# Side-chain changes in a minibinder for a Rhodococcus DUF2087 protein

The target was a DUF2087 domain-containing protein from Rhodococcus.

Target sequence: MAVTITAQPRSPIAWAALLFDSRLPADVKVVGAFLAERADDELVSTPGIAAIQAATELKEWRVIRALHDLQLAGYVVKLASAKPFQTDSHDAYRLEAPSR

Starting binder sequence: GRAMLRDYREFFRNATRNIRRLYRRFPELADLFGDDLDGLIDEFSAAMAQAEADGADNPADHRRIERIFFRGFRLFLRVAIQARDREEAEEAAQ

Structure prediction before any mutation:
């Protein structure tokens, strides 16, 4: 299988512009914008569910669904899962431009 | 650089468009948030003009614009939550 890799977004803001031009629901875009706000220079965002809830005022299930929807649409790749039994451990996501 | 200023404009245009679509769906949201949006537009315009006057390479200008974007994200968040609450209320009333 050939994988077509689009150019990586040059910044979290460029990535957010792509996301906001999509037809994804508003709550998915809101969660994505929070990821962009917390992304490091490598475009990696390591948010906690609780932090996303506090910033977005969305219920937990909506945050979880939004993260899955972002993955399914190709806007993030899950790099690592939170370690169980470690309260400061959170899932890590890299921001990506979806394939066309 | 100038490429980053283009990205800022594109995001701001797209985010504003998203907010205005929500205003068209639920017109009362324009009354609730319109002054906040107008203020944000004014701040963004001033920050972009300053960044262009400074040659587009001043890191402080870029940080200022980025802070405005994340405040705009918070505005979009508040509008989107209110719109979703109204959609759910409409569904429950059917």
């Amino acid at each position: 299988m050939a994988v077509t890799i689009t150019a990586q977004p040059r910044s979290p803001i460029a990535w957010a512009a792509l996301l906001f031009d999509s037809r994804l629901p508003a709550d998915v875009k809101v969660v994505g914008a929070f990821l962009a706000e917390r992304a490091d220079d490598e475009l990696v965002s390591t948010p906690g569910i609780a932090a996303i809830q506090a910033a977005t005022e969305l219920k937990e299930w909506r945050v979880i669904r939004a993260l899955h929807d972002l993955q399914l649409a190709g806007y993030v790749v899950k790099l690592a899962s939170a370690k169980p039994f470690q309260t400061d451990s959170h899932d890590a996501y890299r921001l990506e431009a979806p394939s066309r | 650089g100038r490429a980053m200023l283009r990205d800022y404009r594109e995001f701001f245009r797209n985010a504003t468009r998203n907010i205005r679509r929500l205003y068209r769906r639920f017109p009362e949201l324009a009354d609730l948030f319109g002054d906040d949006l107008d203020g944000l537009i004014d701040e963004f315009s001033a920050a972009m003009a300053q960044a262009e006057a400074d040659g587009a390479d001043n890191p402080a200008d870029h940080r200022r614009i980025e802070r405005i974007f994340f405040r705009g994200f918070r505005l979009f968040l508040r509008v989107a939550i209110q719109a979703r609450d109204r959609e759910e209320a409409e569904e429950a009333a059917q």

All structures and outcomes described here were predicted by a model, and none was measured in the laboratory.

## 1. Methionine in place of Asn18

Asn18, on the binder's first helix, hydrogen-bonded to the target's Lys29 and to the backbone of its Phe20. With methionine there, predicted binding was far weaker than for the starting design, which remained the current lead.

The model could not place this candidate reliably. Methionine lacks asparagine's amide group, so the loss of those hydrogen bonds was a likely cause.

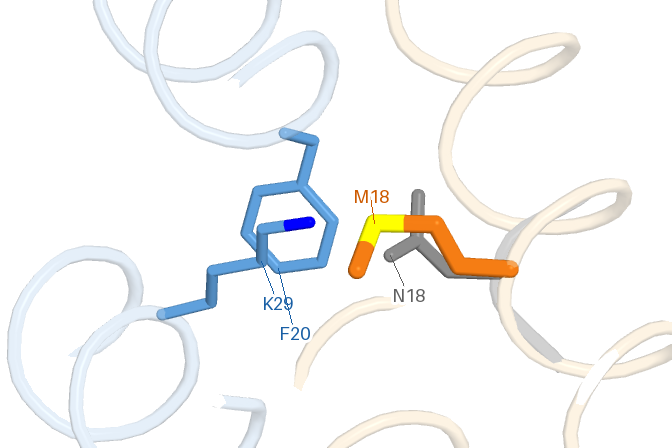
Methionine (orange) in place of binder Asn18 (gray), laid onto the starting pose, with target Phe20 and Lys29 in blue. The close-ups each come from a single predicted structure, whose polar contacts are dashed; the description keeps to bonds found in a majority of the models.

## 2. Tryptophan in place of Arg74

Arg74, on the binder's third helix, had no consistent contact with the target. The tryptophan candidate ranked lower than the current lead.

No dependable binding arrangement emerged, and the old contacts did not explain the result. A bulky ring may have fitted poorly, or the positive charge may have been useful near the target's Glu37.

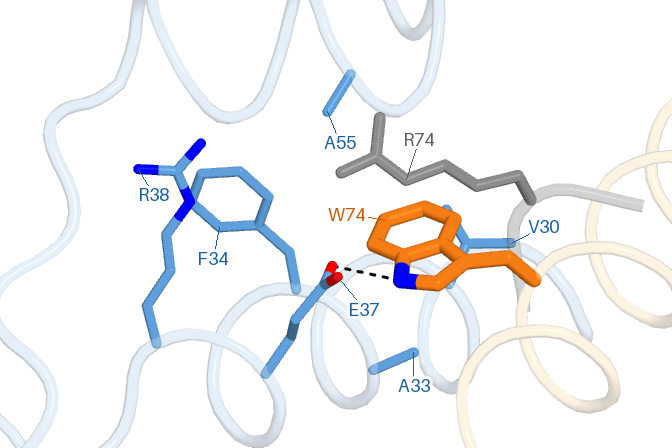
Tryptophan in place of binder Arg74, with target Val30, Ala33, Phe34, Glu37, Arg38 and Ala55.

## 3. Valine in place of Phe76

The ring of Phe76, on the binder's third helix, lay against target Phe20, Ala26, Lys29 and Val30. Valine came out behind in the prediction.

Its position on the target was uncertain. Although hydrophobic, valine is short and probably could not span the surface that the ring had covered.

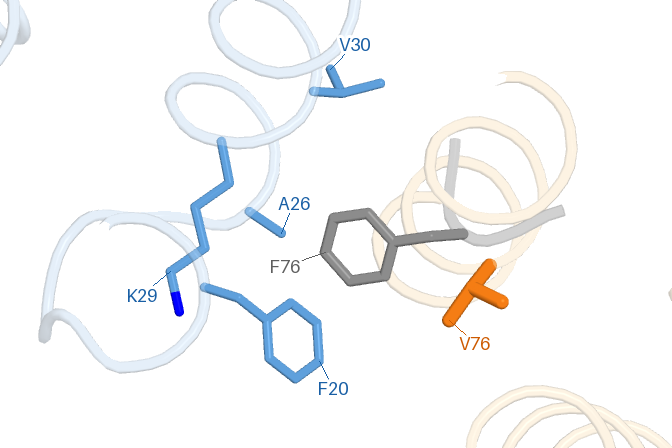
Valine in place of binder Phe76, with target Phe20, Ala26, Lys29 and Val30.

## 4. Proline in place of Leu77

The neighboring binder residue, Leu77, rested against target Val30 and Thr56. The modelled interaction got weaker with proline.

The complex was too uncertain for new contacts to be read. Proline has no backbone NH to donate within a helix, so it may have distorted the third helix as well as removing leucine's packing.

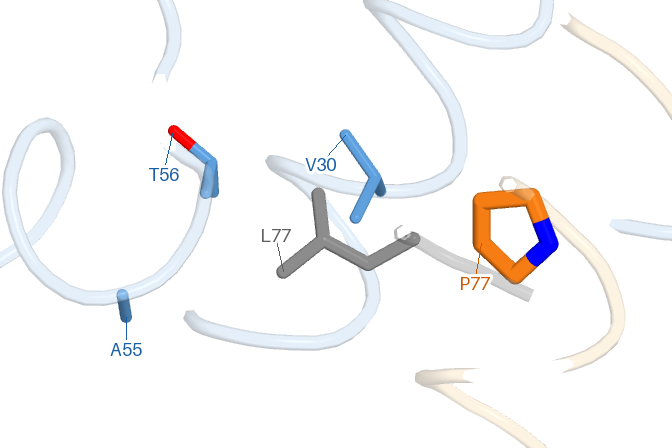
Proline in place of binder Leu77, with target Val30, Ala55 and Thr56.

## 5. Alanine in place of Asp7

Asp7, on the binder's first helix, touched target Arg10 and Ala14 and formed a salt bridge with the arginine. By the model, the alanine candidate was far less likely to bind.

It settled into no trustworthy pose. A methyl group cannot pair with arginine, and losing the acid may also have exposed the repulsion between binder Arg6 and target Arg10.

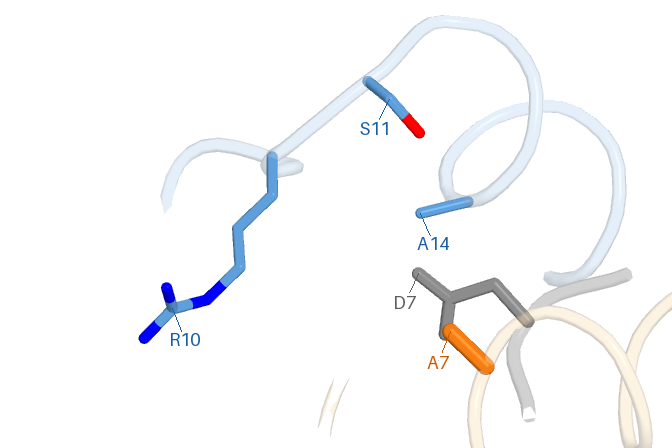
Alanine in place of binder Asp7, with target Arg10, Ser11 and Ala14.

## 6. Leucine in place of Glu10

One turn along the binder's first helix, Glu10 lay against target Ala17. Predicted binding was stronger with leucine, and this candidate became the current lead.

Leucine only grazed Ala17 in this prediction, so extra packing did not explain the gain. A nonpolar side chain may have suited the alanine's methyl group better than a carboxylate, which is costly to shield from water.

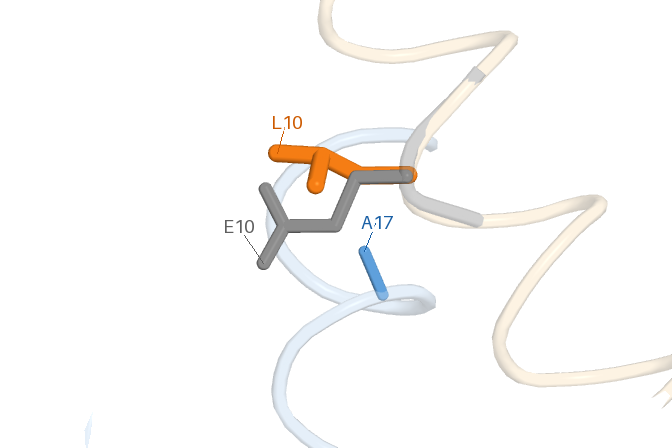
Leucine in place of binder Glu10, with target Ala17.

## 7. Leucine in place of Phe76

In the new lead, binder Phe76 still met target Phe20, Ala26, Lys29 and Val30. The candidate with leucine at this position ranked far lower.

Leucine kept the contacts with Phe20 and Val30 but lost those with Ala26 and Lys29. Together with the valine result, this suggested that the site needed the reach and broad face of the ring, beyond hydrophobicity alone.

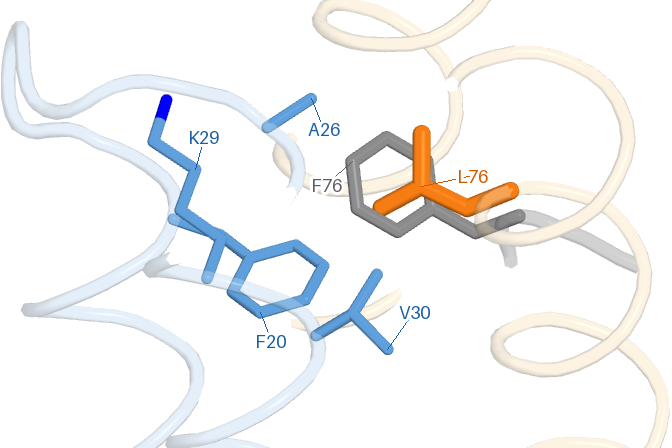
Leucine in place of binder Phe76, with target Phe20, Ala26, Lys29 and Val30.

## 8. Tyrosine in place of Ala80

Ala80, on the binder's third helix, made only glancing contact with target Ala26. Tyrosine came out far behind the current lead in the prediction.

The ring did pack against Ala26, but the first helix lost contacts. Binder Asp7 no longer touched target Ala14, and binder Asn14 lost both its hydrogen bond to the backbone of target Ala17 and its contact with target Phe20. The large side chain probably acted as a wedge and shifted the binder.

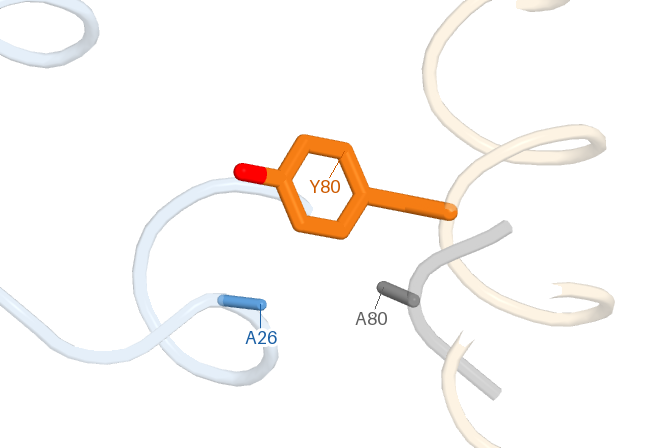
Tyrosine in place of binder Ala80, with target Ala26.

## 9. Methionine in place of Asn18, with Leu10 present

In the current lead, binder Asn18 touched target Phe20 in addition to hydrogen-bonding to its backbone and to target Lys29. Methionine again made the modelled interaction much weaker.

As before, no reliable pose was found. The same result in two backgrounds supported the inference that the amide's hydrogen bonds mattered.

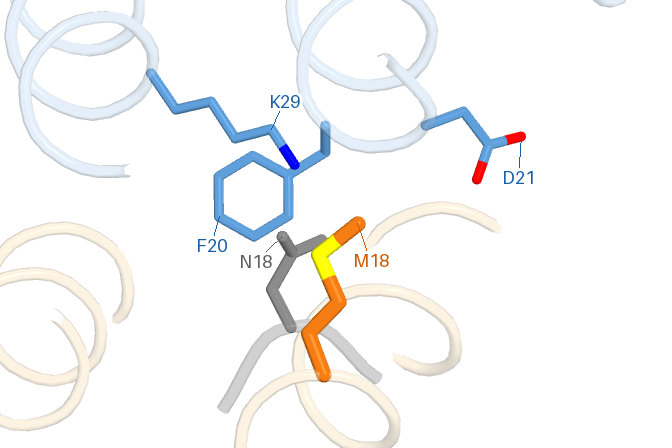
Methionine in place of binder Asn18, with target Phe20, Asp21 and Lys29.

## 10. Alanine in place of Phe11

Phe11, on the binder's first helix, covered target Ala16, Ala17 and Phe20. The alanine candidate ranked higher and became the current lead, carrying both Leu10 and Ala11.

Alanine touched only Ala17, while Phe70 on the binder's third helix gained a contact with target Ile13. The ring at position 11 may have crowded the interface, so that removing it let the helices seat better. A side chain with many contacts need not be a helpful one.

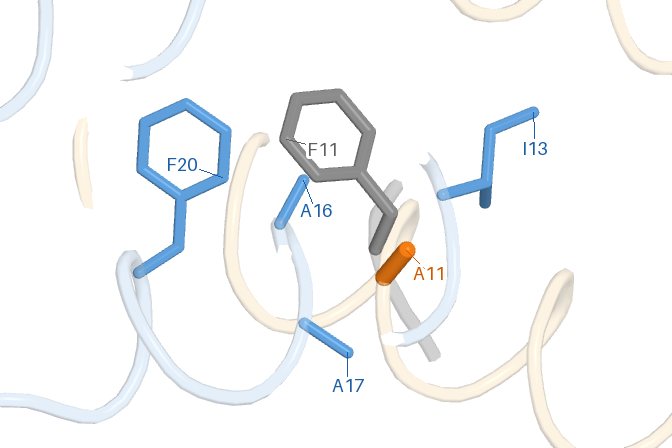
Alanine in place of binder Phe11, with target Ile13, Ala16, Ala17 and Phe20.

## 11. Asparagine in place of Leu10

Binder Leu10 now sat against target Ala17. With asparagine, predicted binding was weaker, and leucine was retained.

Asparagine scarcely reached Ala17. Both polar residues seen here, glutamate and asparagine, trailed leucine, which pointed to a preference for a nonpolar side chain. Asparagine's low helix propensity may have added to the cost.

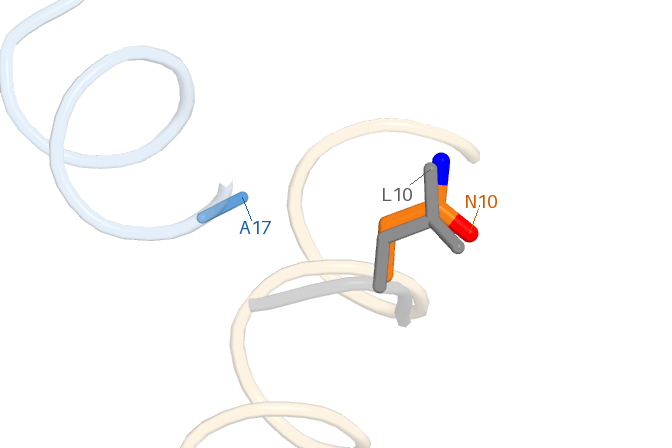
Asparagine in place of binder Leu10, with target Ala17.

## 12. Serine in place of Ala11

The methyl group of binder Ala11 contacted target Ala17. Serine left the candidate far less likely to bind, according to the model.

With no well-defined complex, the cause was unclear. A hydroxyl in a snug nonpolar site can be costly unless it finds a hydrogen-bond partner, and in this background it may have found none.

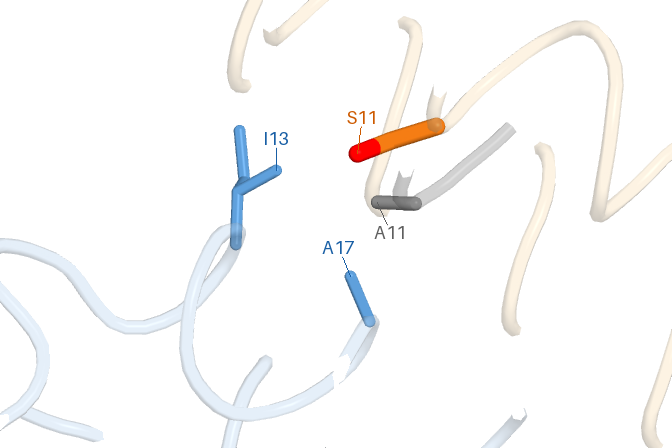
Serine in place of binder Ala11, with target Ile13 and Ala17.

## 13. Glutamine in place of Arg25

Arg25, late in the binder's first helix, had no lasting contact with the target. The glutamine candidate ranked about level with the current lead and was not carried forward.

Glutamine found no steady partner either, as would be expected of a position outside the interface.

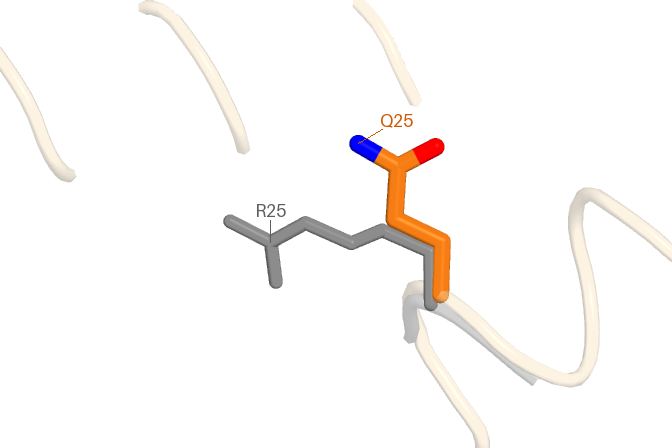
Glutamine in place of binder Arg25, with no target residue near enough to be drawn.

## 14. Isoleucine in place of Phe69

Phe69, on the binder's third helix, leaned on target Ile13. Isoleucine came out far ahead in the prediction and joined Leu10 and Ala11 in the current lead.

Isoleucine also touched Ile13. Elsewhere, binder Ala15 lost contact with target Phe20, binder Leu77 lost contact with target Ala55, and binder Arg84 was no longer close to the like-charged target Arg62. A better fit of the smaller side chain and less charge repulsion may both have helped, but the contacts did not clearly account for so large a gain.

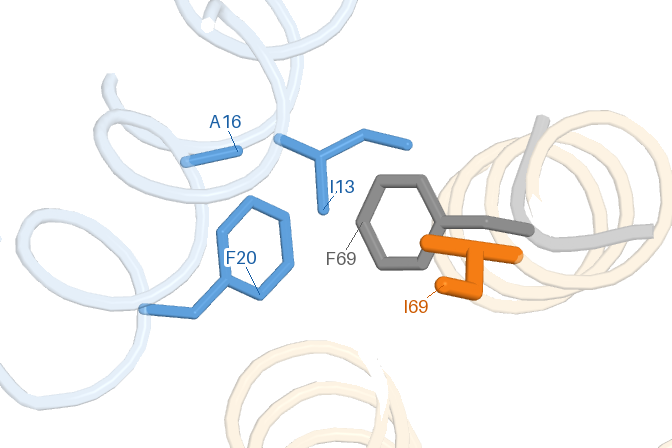
Isoleucine in place of binder Phe69, with target Ile13, Ala16 and Phe20.

## 15. Serine in place of Ala11, with Ile69 present

Binder Ala11 still rested on target Ala17. With serine, predicted binding was essentially unchanged, and the lead kept alanine.

Serine touched target Ile13 and Ala17 and hydrogen-bonded to the backbone of Ile13, while binder Ala15 regained contact with target Phe20. The hydrogen bond plausibly paid for burying the hydroxyl. The same mutation had ranked far lower with Phe69 in the binder, so its effect depended on the surrounding sequence.

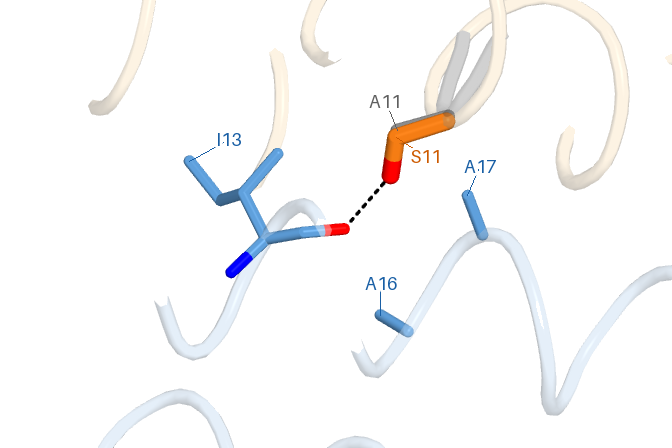
Serine in place of binder Ala11, with target Ile13, Ala16 and Ala17.

## 16. Serine in place of Arg21

Arg21, on the binder's first helix, held its positive charge near that of target Lys29. The modelled interaction stayed about as strong with serine, and the lead was unchanged.

Serine removed the like-charge pairing and made no regular target contact. The repulsion had probably been mild, since long, flexible side chains can move apart in water.

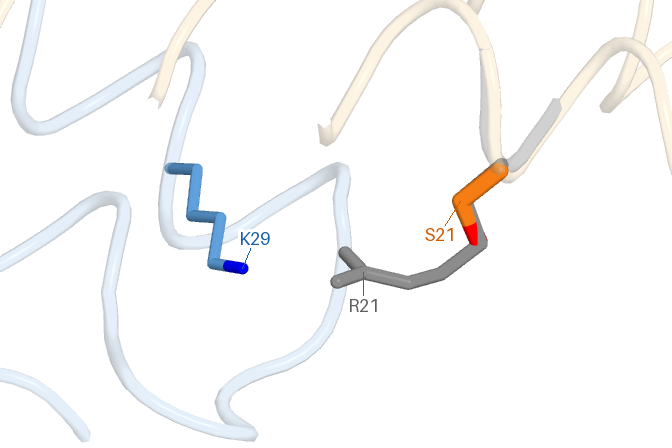
Serine in place of binder Arg21, with target Lys29.

## 17. Arginine in place of Asn14

Asn14, on the binder's first helix, hydrogen-bonded to the backbone of target Ala17 and touched target Phe20. Arginine came out roughly even in the prediction and was not kept.

It preserved both interactions, packed against target Ala17 and Asp21, and formed a salt bridge with Asp21. The cost of ordering a long side chain and stripping water from the charges may have cancelled these additions.

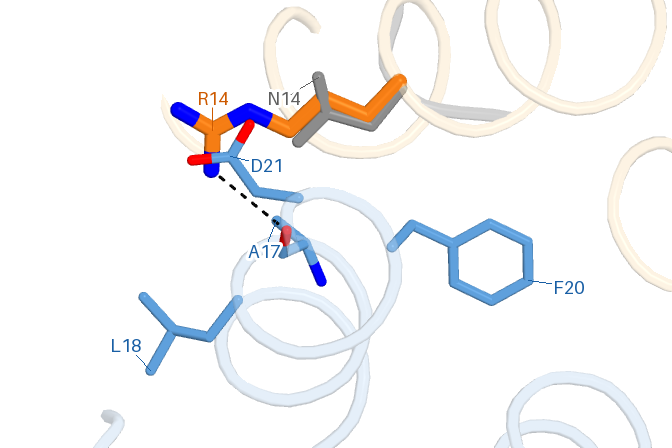
Arginine in place of binder Asn14, with target Ala17, Leu18, Phe20 and Asp21.

## 18. Asparagine in place of Glu66

Glu66, on the binder's third helix, bordered target Ile13. By the model, the asparagine candidate was about as likely to bind as the current lead, which kept glutamate.

Asparagine maintained the Ile13 contact, suggesting that it did not depend on charge. A distant salt bridge appeared between binder Glu88 and target Arg62, with no evident net benefit.

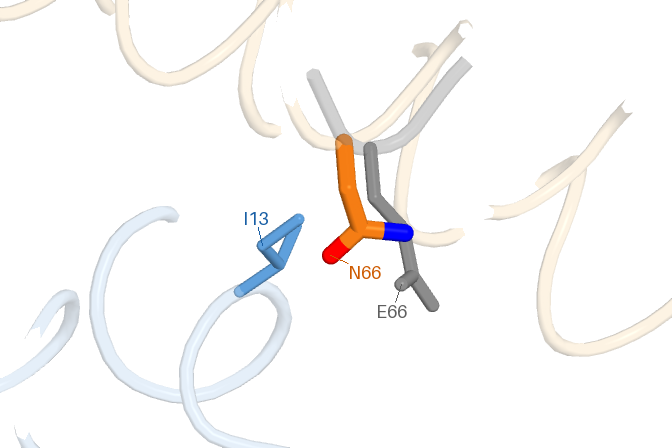
Asparagine in place of binder Glu66, with target Ile13.

## 19. Serine in place of Ala80

Binder Ala80 lightly brushed target Ala26 and Val30. Serine ranked about the same, so alanine stayed.

Serine made the same faint contacts. Set beside the tyrosine result, this suggested that small size mattered more here than polarity.

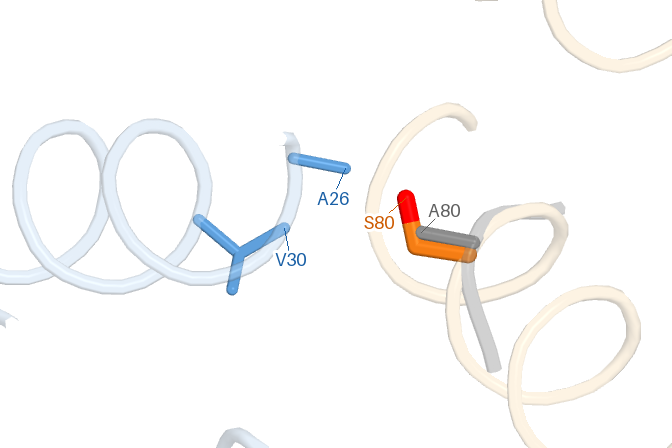
Serine in place of binder Ala80, with target Ala26 and Val30.

## The best design and what the predictions favored

Candidate 14 was the best design overall, with leucine in place of Glu10, alanine in place of Phe11 and isoleucine in place of Phe69. Its predicted binding was far stronger than that of the starting design, and its interface was modelled with confidence.

Final binder sequence: GRAMLRDYRLAFRNATRNIRRLYRRFPELADLFGDDLDGLIDEFSAAMAQAEADGADNPADHRRIERIIFRGFRLFLRVAIQARDREEAEEAAQ

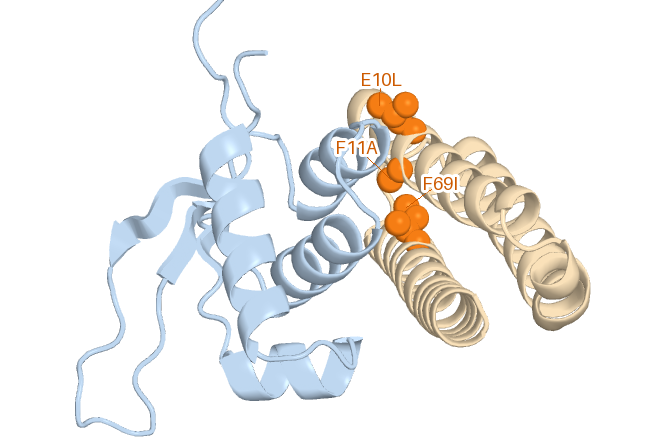
The final complex, with the target in pale blue, the binder in pale orange and the mutated side chains Leu10, Ala11 and Ile69 as orange spheres.

On the binder's first helix, the predictions favored polar anchors on either side of a nonpolar patch. Asp7 paired with target Arg10, and Asn18 hydrogen-bonded to target Lys29 and the Phe20 backbone. Between them, target Ala17 was best met by leucine at binder position 10 and a small residue at 11, where alanine was more dependable than serine. Either asparagine or arginine at 14 could bond to the target's backbone.

On the third helix, the model favored hydrophobic side chains of suitable shape: isoleucine at 69 against target Ile13, phenylalanine at 76 across target Phe20, Ala26, Lys29 and Val30, and leucine at 77 against target Val30 and Thr56. It also preferred a small residue at 80 and arginine at 74, which formed a salt bridge with target Glu37 in the final design. The mutations tried at binder positions 21, 25 and 66 made little difference.

The predictions argued against removing the binder's polar anchors, shrinking Phe76, putting a polar residue at 10 or proline at 77, and placing bulky rings at 11, 69, 74 or 80.